# A nanobody against Helicobacter dihydroneopterin aldolase/epimerase

The target is a dihydroneopterin aldolase/epimerase domain-containing protein from Helicobacter: MELCLIIEDLTLDTIIGILPHERIQAQKLHLNAKIFYDYHQEFLDYTHIIEFITNDIHKHKYELLEDLLLNLTKNLKDTFVNITSLYLEVKKPEILKDCIPGASIKRSFV

The starting binder is a 114-residue nanobody (VHH): QVQLVESGGGLVQVGGSLRLSCVVSGSTYSFNAVGWYRQAPGKRREMVADIFSDDDIDYAGSVKGRFTISRDNAKKTSYLQMNNVKPEDTGVYYCRLFGLRDYWGQGTQVTVSS

In silico complex, binder last:
């Protein structure tokens, strides 16, 4: 049976980006996720998922948003083996005055 | 209900040393990953040092070799040892606890004088 864990509007203050000031100054990162998994006996605990995402992003201090998406989705699957597919979206709301740039991934492991 | 309390800030002479402490209190989770950030007047907060649950450590380039982050998980305390301080180290130092929620302390002032 497939279930979906939903995370909306997770806001982090973190090191992300390639610009010199981005490498030392935290900025807001907005994250949305839909995590599909095969339920057998245990639900995915959203507190464990949020904690994992948060720690992964803070630790790795990713440069490109695409690097974040590719690495985080792999790391999530490696840690939470029942995940069947992921949708992840990240946005940098502070980097530009007139728009909010971002990237997303839809990734299947089955 | 989680509180982070910094201590050990103050006035220090150029080239001197200072040790900051951050105690985590309240109904708390496992002591996982901690960081220290600083903010000079008119600037944004910048990362100084982080220590993660696997004891992996990261330093800002401007403090590497001079500052040392450490922790005592039994005491729920993190430390920032500041050696050979420079005028550019002046600012408010905040401890940070990474986890399900992002917790910050209220900050402790460090002022480097000649």
């Amino acid at each position: 049976m497939e279930l979906c864990l939903i995370i909306e509007d997770l806001t982090l203050d973190t090191i992300i980006g390639i610009l010199p000031h981005e490498r030392i100054q935290a900025q807001k990162l907005h994250l949305n996720a839909k995590i599909f998994y095969d339920y057998h006996q245990e639900f995915l605990d959203y507190t464990h998922i949020i904690e994992f995402i948060t720690n992964d992003i803070h630790k790795h201090k990713y440069e490109l948003l695409e690097d974040l998406l590719l690495n985080l989705t792999k790391n999530l699957k490696d840690t939470f083996v029942n995940i069947t597919s992921l949708y992840l979206e990240v946005k940098k709301p502070e980097i530009l005055k007139d728009c909010i740039p971002g990237a997303s991934i839809k990734r299947s492991f089955v | 209900q989680v509180q982070l309390v910094e201590s050990g800030g103050g006035l220090v002479q150029v080239g001197g040393s200072l040790r900051l402490s951050c105690v985590v209190s309240g109904s708390t989770y496992s002591f996982n990953a901690v960081g220290w950030y600083r903010q000079a007047p008119g600037k944004r907060r910048e990362m100084v040092a982080d220590i993660f649950s696997d004891d992996d450590i990261d330093y800002a380039g401007s403090v590497k070799g001079r500052f040392t982050i450490s922790r005592d998980n039994a005491k729920k305390t993190s430390y920032l040892q500041m050696n050979n301080v420079k005028p550019e180290d002046t600012g408010v130092y905040y401890c940070r606890l990474f986890g399900l929620r992002d917790y910050w302390g209220q900050g402790t002032q460090v002022t480097v004088s000649s």

Numbering runs sequentially along each chain and follows no antibody scheme. All structures, and the effect of every mutation, are computed rather than measured.

The site includes a helical stretch of the target running from T47 to K59, the nearby K61, the strand residue D13, and I24, Q25 and A26. The binder's CDR2 faces the lysines: D50 and D58 form salt bridges with target K61, D54 pairs with target K59, D56 lies against that same lysine, and F52 rests on target H58 and K59. In CDR3, R96 hydrogen-bonds to the backbone of target D13, F98 meets target H58, and L100 covers target T47 and I50. Binder framework residues R44, E46 and M47 engage target I24 to A26, and R44 also pairs with target E94.

Each candidate is made from the incumbent, the best design so far, and compared with it.

## The CDR2 ring and the helix face

F52W is predicted to boost binding. The CDR2 tryptophan keeps the phenylalanine's contacts with target H58 and K59 and extends to N55, while the backbone of binder G99 gains a hydrogen bond to N55. The broader indole probably covers more of the histidine ring and the lysine's hydrocarbon stem. This candidate becomes the incumbent.

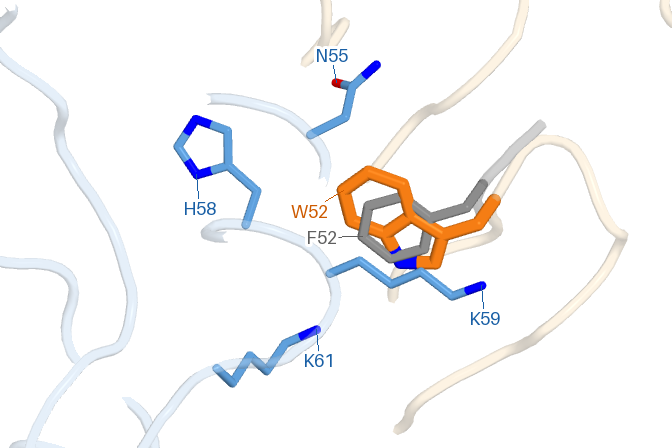
F52W beside target N55, H58, K59 and K61, with the old side chain in gray, the new one in orange and target residues in blue. These views use one predicted model apiece and draw its polar contacts as dashes; the text follows the consensus of the predictions, so the two can differ.

With W52Y/L100I, the modelled interaction gets much weaker. The candidate has no reliable placement on the target, so its contacts cannot be read. It shrinks the ring over target H58 and K59 and moves the branch point of the CDR3 side chain over target T47 and I50. Either could spoil the fit.

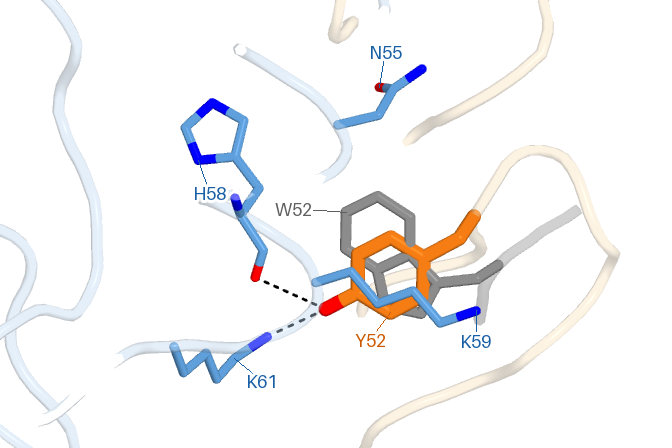
W52Y with target N55, H58, K59 and K61.

## Charged positions in CDR2 and CDR3

D54G/R96I is predicted to diminish binding sharply, and its binding mode is uncertain. Glycine cannot make the CDR2 aspartate's salt bridge with target K59, and isoleucine has no side-chain donor to replace the CDR3 arginine's hydrogen bond to the target D13 backbone. The cost cannot be divided between them.

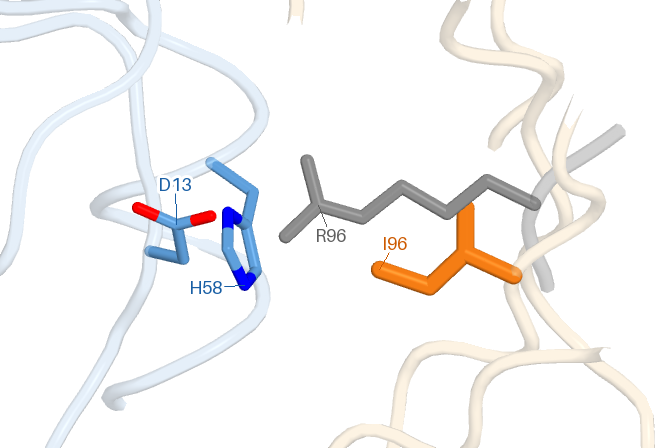
R96I with target D13 and H58.

For D50E/G99R, the modelled interaction is far weaker. Binder E50 preserves the salt bridge with target K61. Binder R99 forms a new one with target E51, replacing the glycine's backbone hydrogen bonds to target T54 and N55. A bulky residue may keep CDR3 from lying close to the helix, or the longer acid may fit poorly. Either way, an added charge pair does not guarantee a better interface.

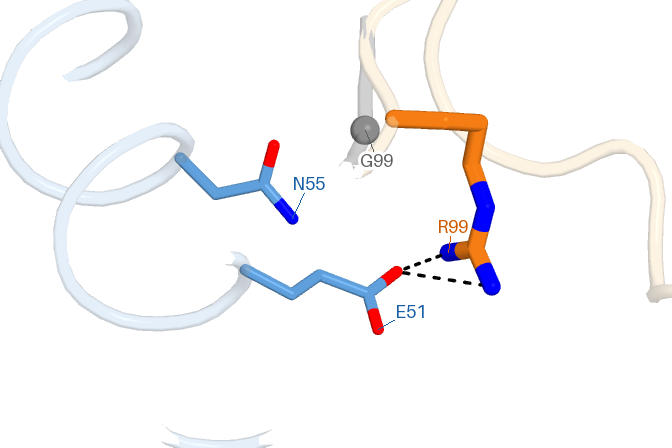
G99R with target E51 and N55.

W52N/R96T greatly diminishes predicted binding and leaves the nanobody's position unresolved. Asparagine offers little of the flat surface that tryptophan lays on target N55, H58 and K59, and threonine is probably too short to reach the target D13 backbone. W52 and R96 both stay.

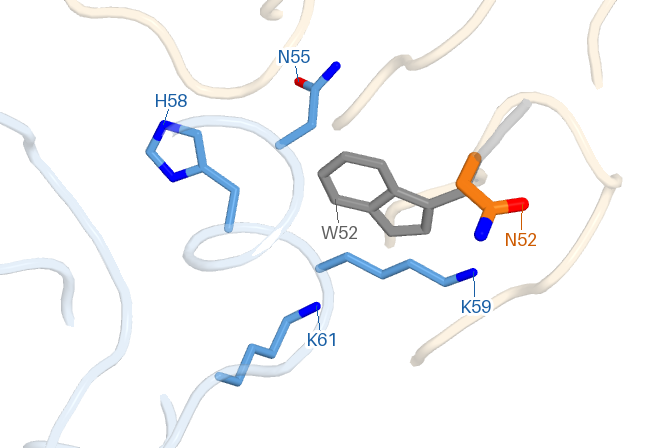
W52N, laid onto the earlier design's pose, with target N55, H58, K59 and K61.

## CDR3 between the helix and the strand

With F98Y/L100W, the modelled interaction gets stronger. Both CDR3 positions keep their target partners, Y98 against H58 and W100 against T47 and I50. Binder M47 now also nestles against target I24, while binder W52 and G99 give up their contacts with target N55. Tryptophan plausibly buries more of the threonine and isoleucine patch, and tyrosine adds a polar tip while keeping a ring on the histidine, but neither mutation is tested alone. Both carry forward with W52 in the new incumbent.

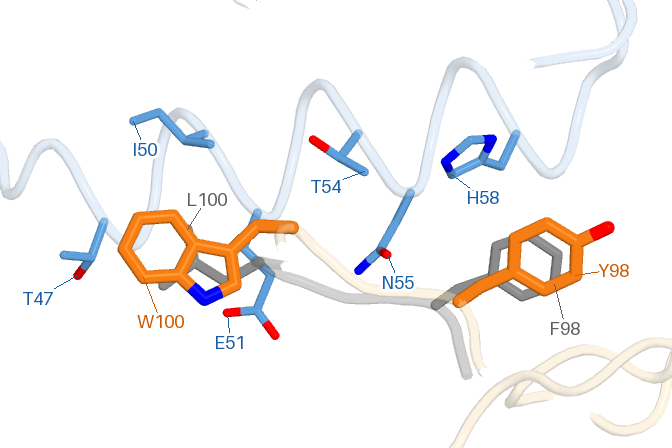
L100W and F98Y with target T47, I50, E51, T54, N55 and H58.

R96G is predicted to diminish binding severely, and no dependable complex emerges. As a lone mutation, it shows that the arginine matters in its own right. Its long side chain donates a hydrogen bond to the target D13 backbone and may also brace CDR3, whereas glycine offers no reach and more flexibility.

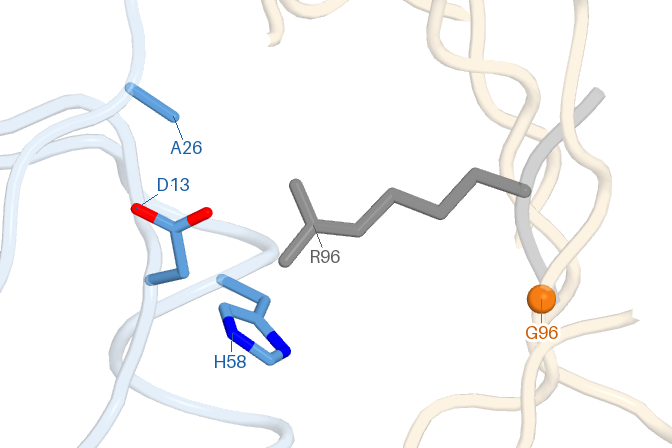
R96G with target D13, A26 and H58.

R96S/W100F makes the modelled interaction much weaker, with no well-defined docking arrangement. Serine can donate a hydrogen bond but probably cannot reach target D13. Given the glycine result, losing the arginine could be explanation enough, so little is learned about phenylalanine over target T47 and I50.

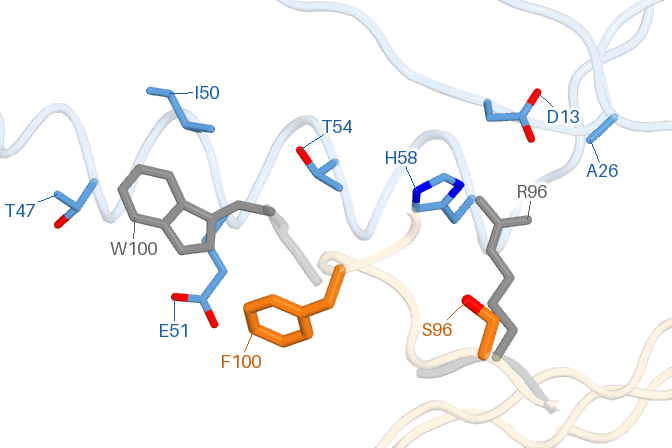
W100F and R96S, laid onto the earlier design's pose, with target D13, A26, T47, I50, E51, T54 and H58.

## CDR1 and the rings around target H58

Predicted binding falls steeply with Y29H/W52Q, and the complex is too uncertain to interpret. Binder Y29, in CDR1, has no consistent partner on the target, while W52 lies over target H58 and K59. Trading that indole for a flexible amide is the more visible loss, but the CDR1 mutation cannot be assumed harmless.

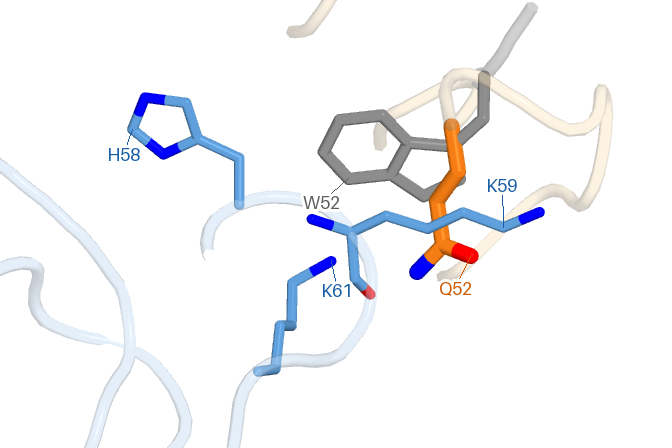
W52Q, laid onto the earlier design's pose, with target H58, K59 and K61.

Y98F/G99Y is predicted to diminish binding substantially. Binder F98 still meets target H58. The glycine only grazes target T54, N55 and H58, and its much larger replacement does no more than brush T54 and H58. Binder N32 gains a hydrogen bond to target E51, but binder E46 and M47 no longer rest against target I24. Bulk at 99 may shift the whole nanobody, though the missing hydroxyl at 98 could also contribute.

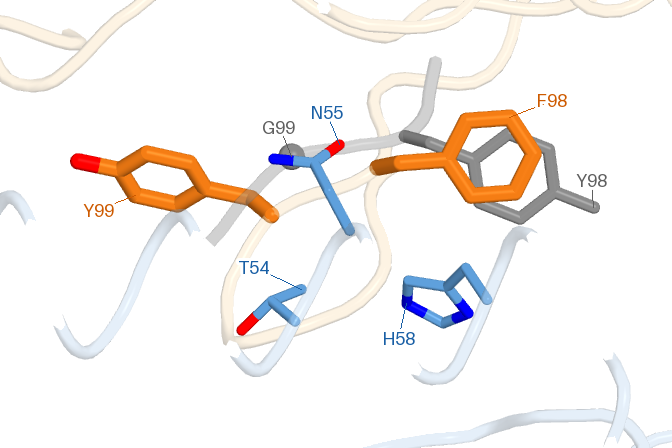
G99Y and Y98F with target T54, N55 and H58.

The modelled interaction gets far weaker with Y98N. The asparagine hydrogen-bonds to target N55 instead of lying against H58. The framework also resettles: binder Y37 touches target A26, binder R45 makes a backbone hydrogen bond with it, and the side chain of binder M47 moves from target I24 to I15. These new contacts do not compensate, suggesting that a ring against H58 helps set the binder's position.

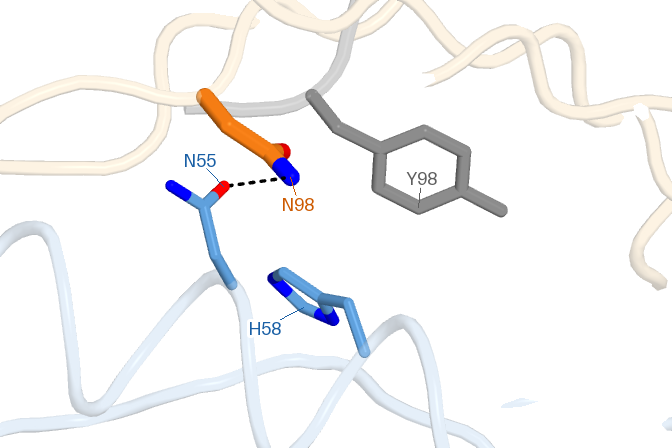
Y98N with target N55 and H58.

W52Y, this time alone, is predicted to diminish binding greatly. The tyrosine stays against target K59 and makes hydrogen bonds to K61 and the H58 backbone, but it no longer lies on H58 as the indole does. Covering the histidine appears to be worth more here than added polar contacts.

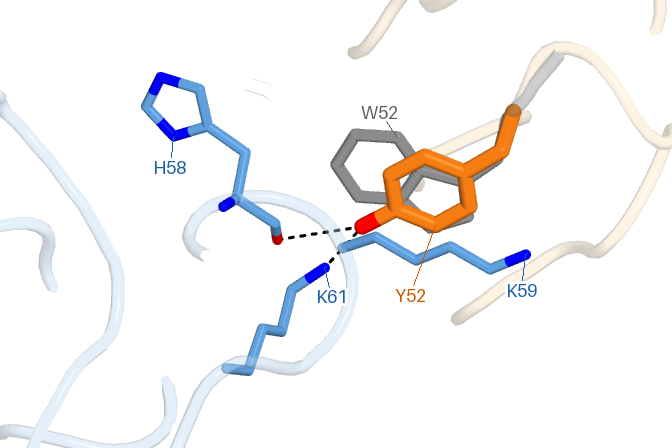
W52Y with target H58, K59 and K61.

## The lysine patch and its surroundings

D56Y/R96K leaves the modelled interaction much weaker. In the incumbent, binder D56 both touches target K59 and forms a salt bridge with it, and tyrosine keeps only the touch. Binder K96 retains the hydrogen bond to the target D13 backbone. Elsewhere, binder Y29 reaches target T47, W52 regains target N55, and the M47 side chain leaves target I24 for K61. The lost charge pair or lysine's different geometry could underlie this rearrangement.

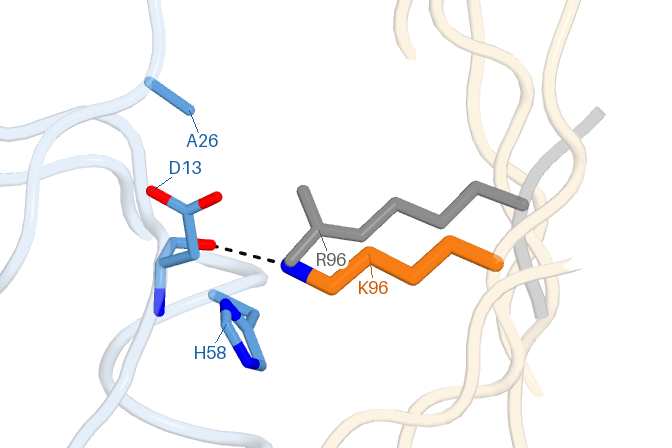
R96K with target D13, A26 and H58.

D58S/Y98K is predicted to diminish binding heavily and yields no trustworthy pose. Serine removes an acid that pairs with target K61, and lysine replaces the ring against target H58. Both push the binder's charge in the positive direction near a basic patch, which is likely unfavorable.

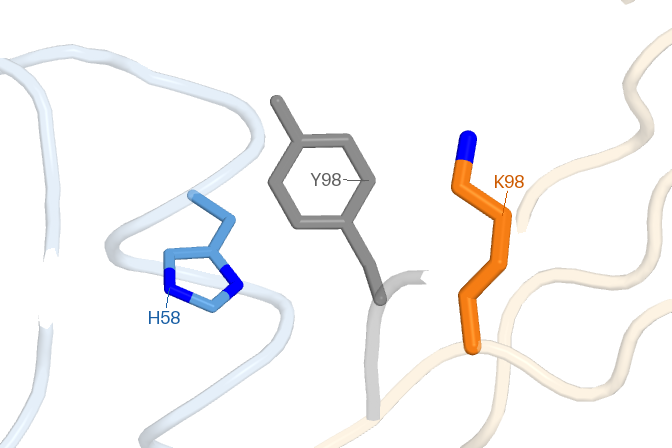
Y98K with target H58.

With W52F, the modelled interaction gets weaker. The original phenylalanine contacts the same target residues as tryptophan, H58 and K59. The indole's advantage therefore persists without an N55 contact, and probably comes from covering the same partners more fully.

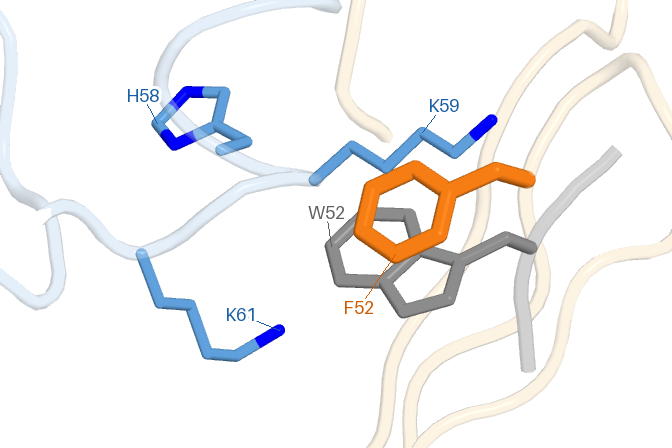
W52F with target H58, K59 and K61.

Y29F brings a large drop in predicted binding, and the nanobody has no clear placement. The mutation removes only a hydroxyl from a CDR1 residue with no lasting target contact, so the contacts do not explain the result.

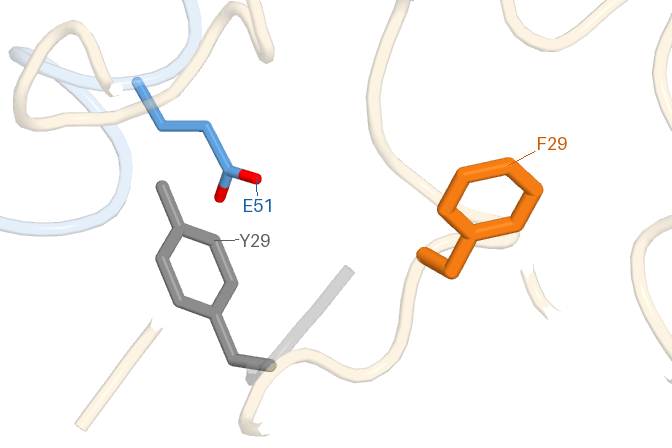
Y29F, laid onto the earlier design's pose, with target E51.

D58E is predicted to diminish binding by a wide margin. The glutamate still forms a salt bridge with target K61, but the side chain of binder M47 loses its contact with target I24. The extra methylene may preserve the charge pair at the price of nudging the framework out of place.

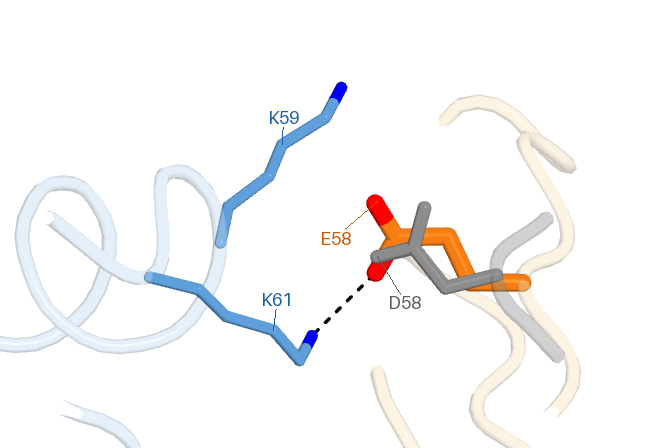
D58E with target K59 and K61.

## The whole interface

The best design overall carries F52W/F98Y/L100W: QVQLVESGGGLVQVGGSLRLSCVVSGSTYSFNAVGWYRQAPGKRREMVADIWSDDDIDYAGSVKGRFTISRDNAKKTSYLQMNNVKPEDTGVYYCRLYGWRDYWGQGTQVTVSS

Its modelled interaction is much stronger than that of the starting nanobody, with moderate confidence in the predicted interface.

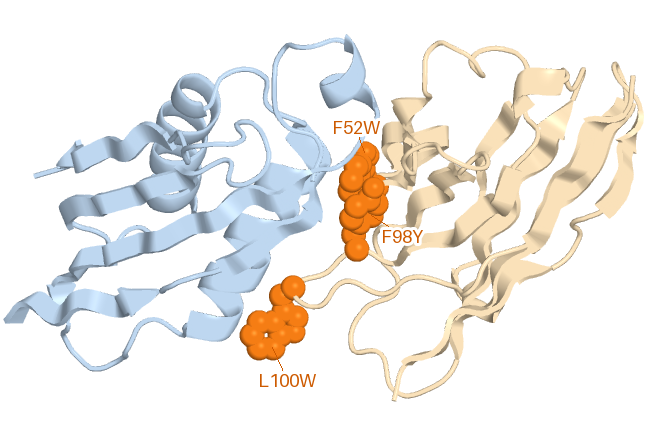
The final complex, with the target in pale blue, the binder in pale orange and side chains that differ from the start as orange spheres.

The predictions favor broad aromatic side chains along the target helix. At binder position 52, tryptophan over target H58 and K59 does better than phenylalanine or tyrosine. Tyrosine at 98 against target H58 and tryptophan at 100 over target T47 and I50 are favored as a pair. Glycine is best kept at 99, although its bulky replacements appear only alongside other mutations.

Around these rings, the predictions favor keeping the binder's aspartates: D50 and D58 for target K61, and D54 and D56 for target K59. Length as well as charge seems to count at 58, the only one varied alone. Binder R96 supplies the hydrogen bond to the target D13 backbone, and every candidate that replaces it fares much worse. Framework residues R44, E46 and M47 hold target I24 to A26, and several candidates with weaker predicted binding loosen the contact with I24.

The predictions argue against shortening R96, lengthening D58, trading ring contacts on target H58 for hydrogen bonds, and assuming that binder Y29 is free to change because it lacks a regular partner on the target.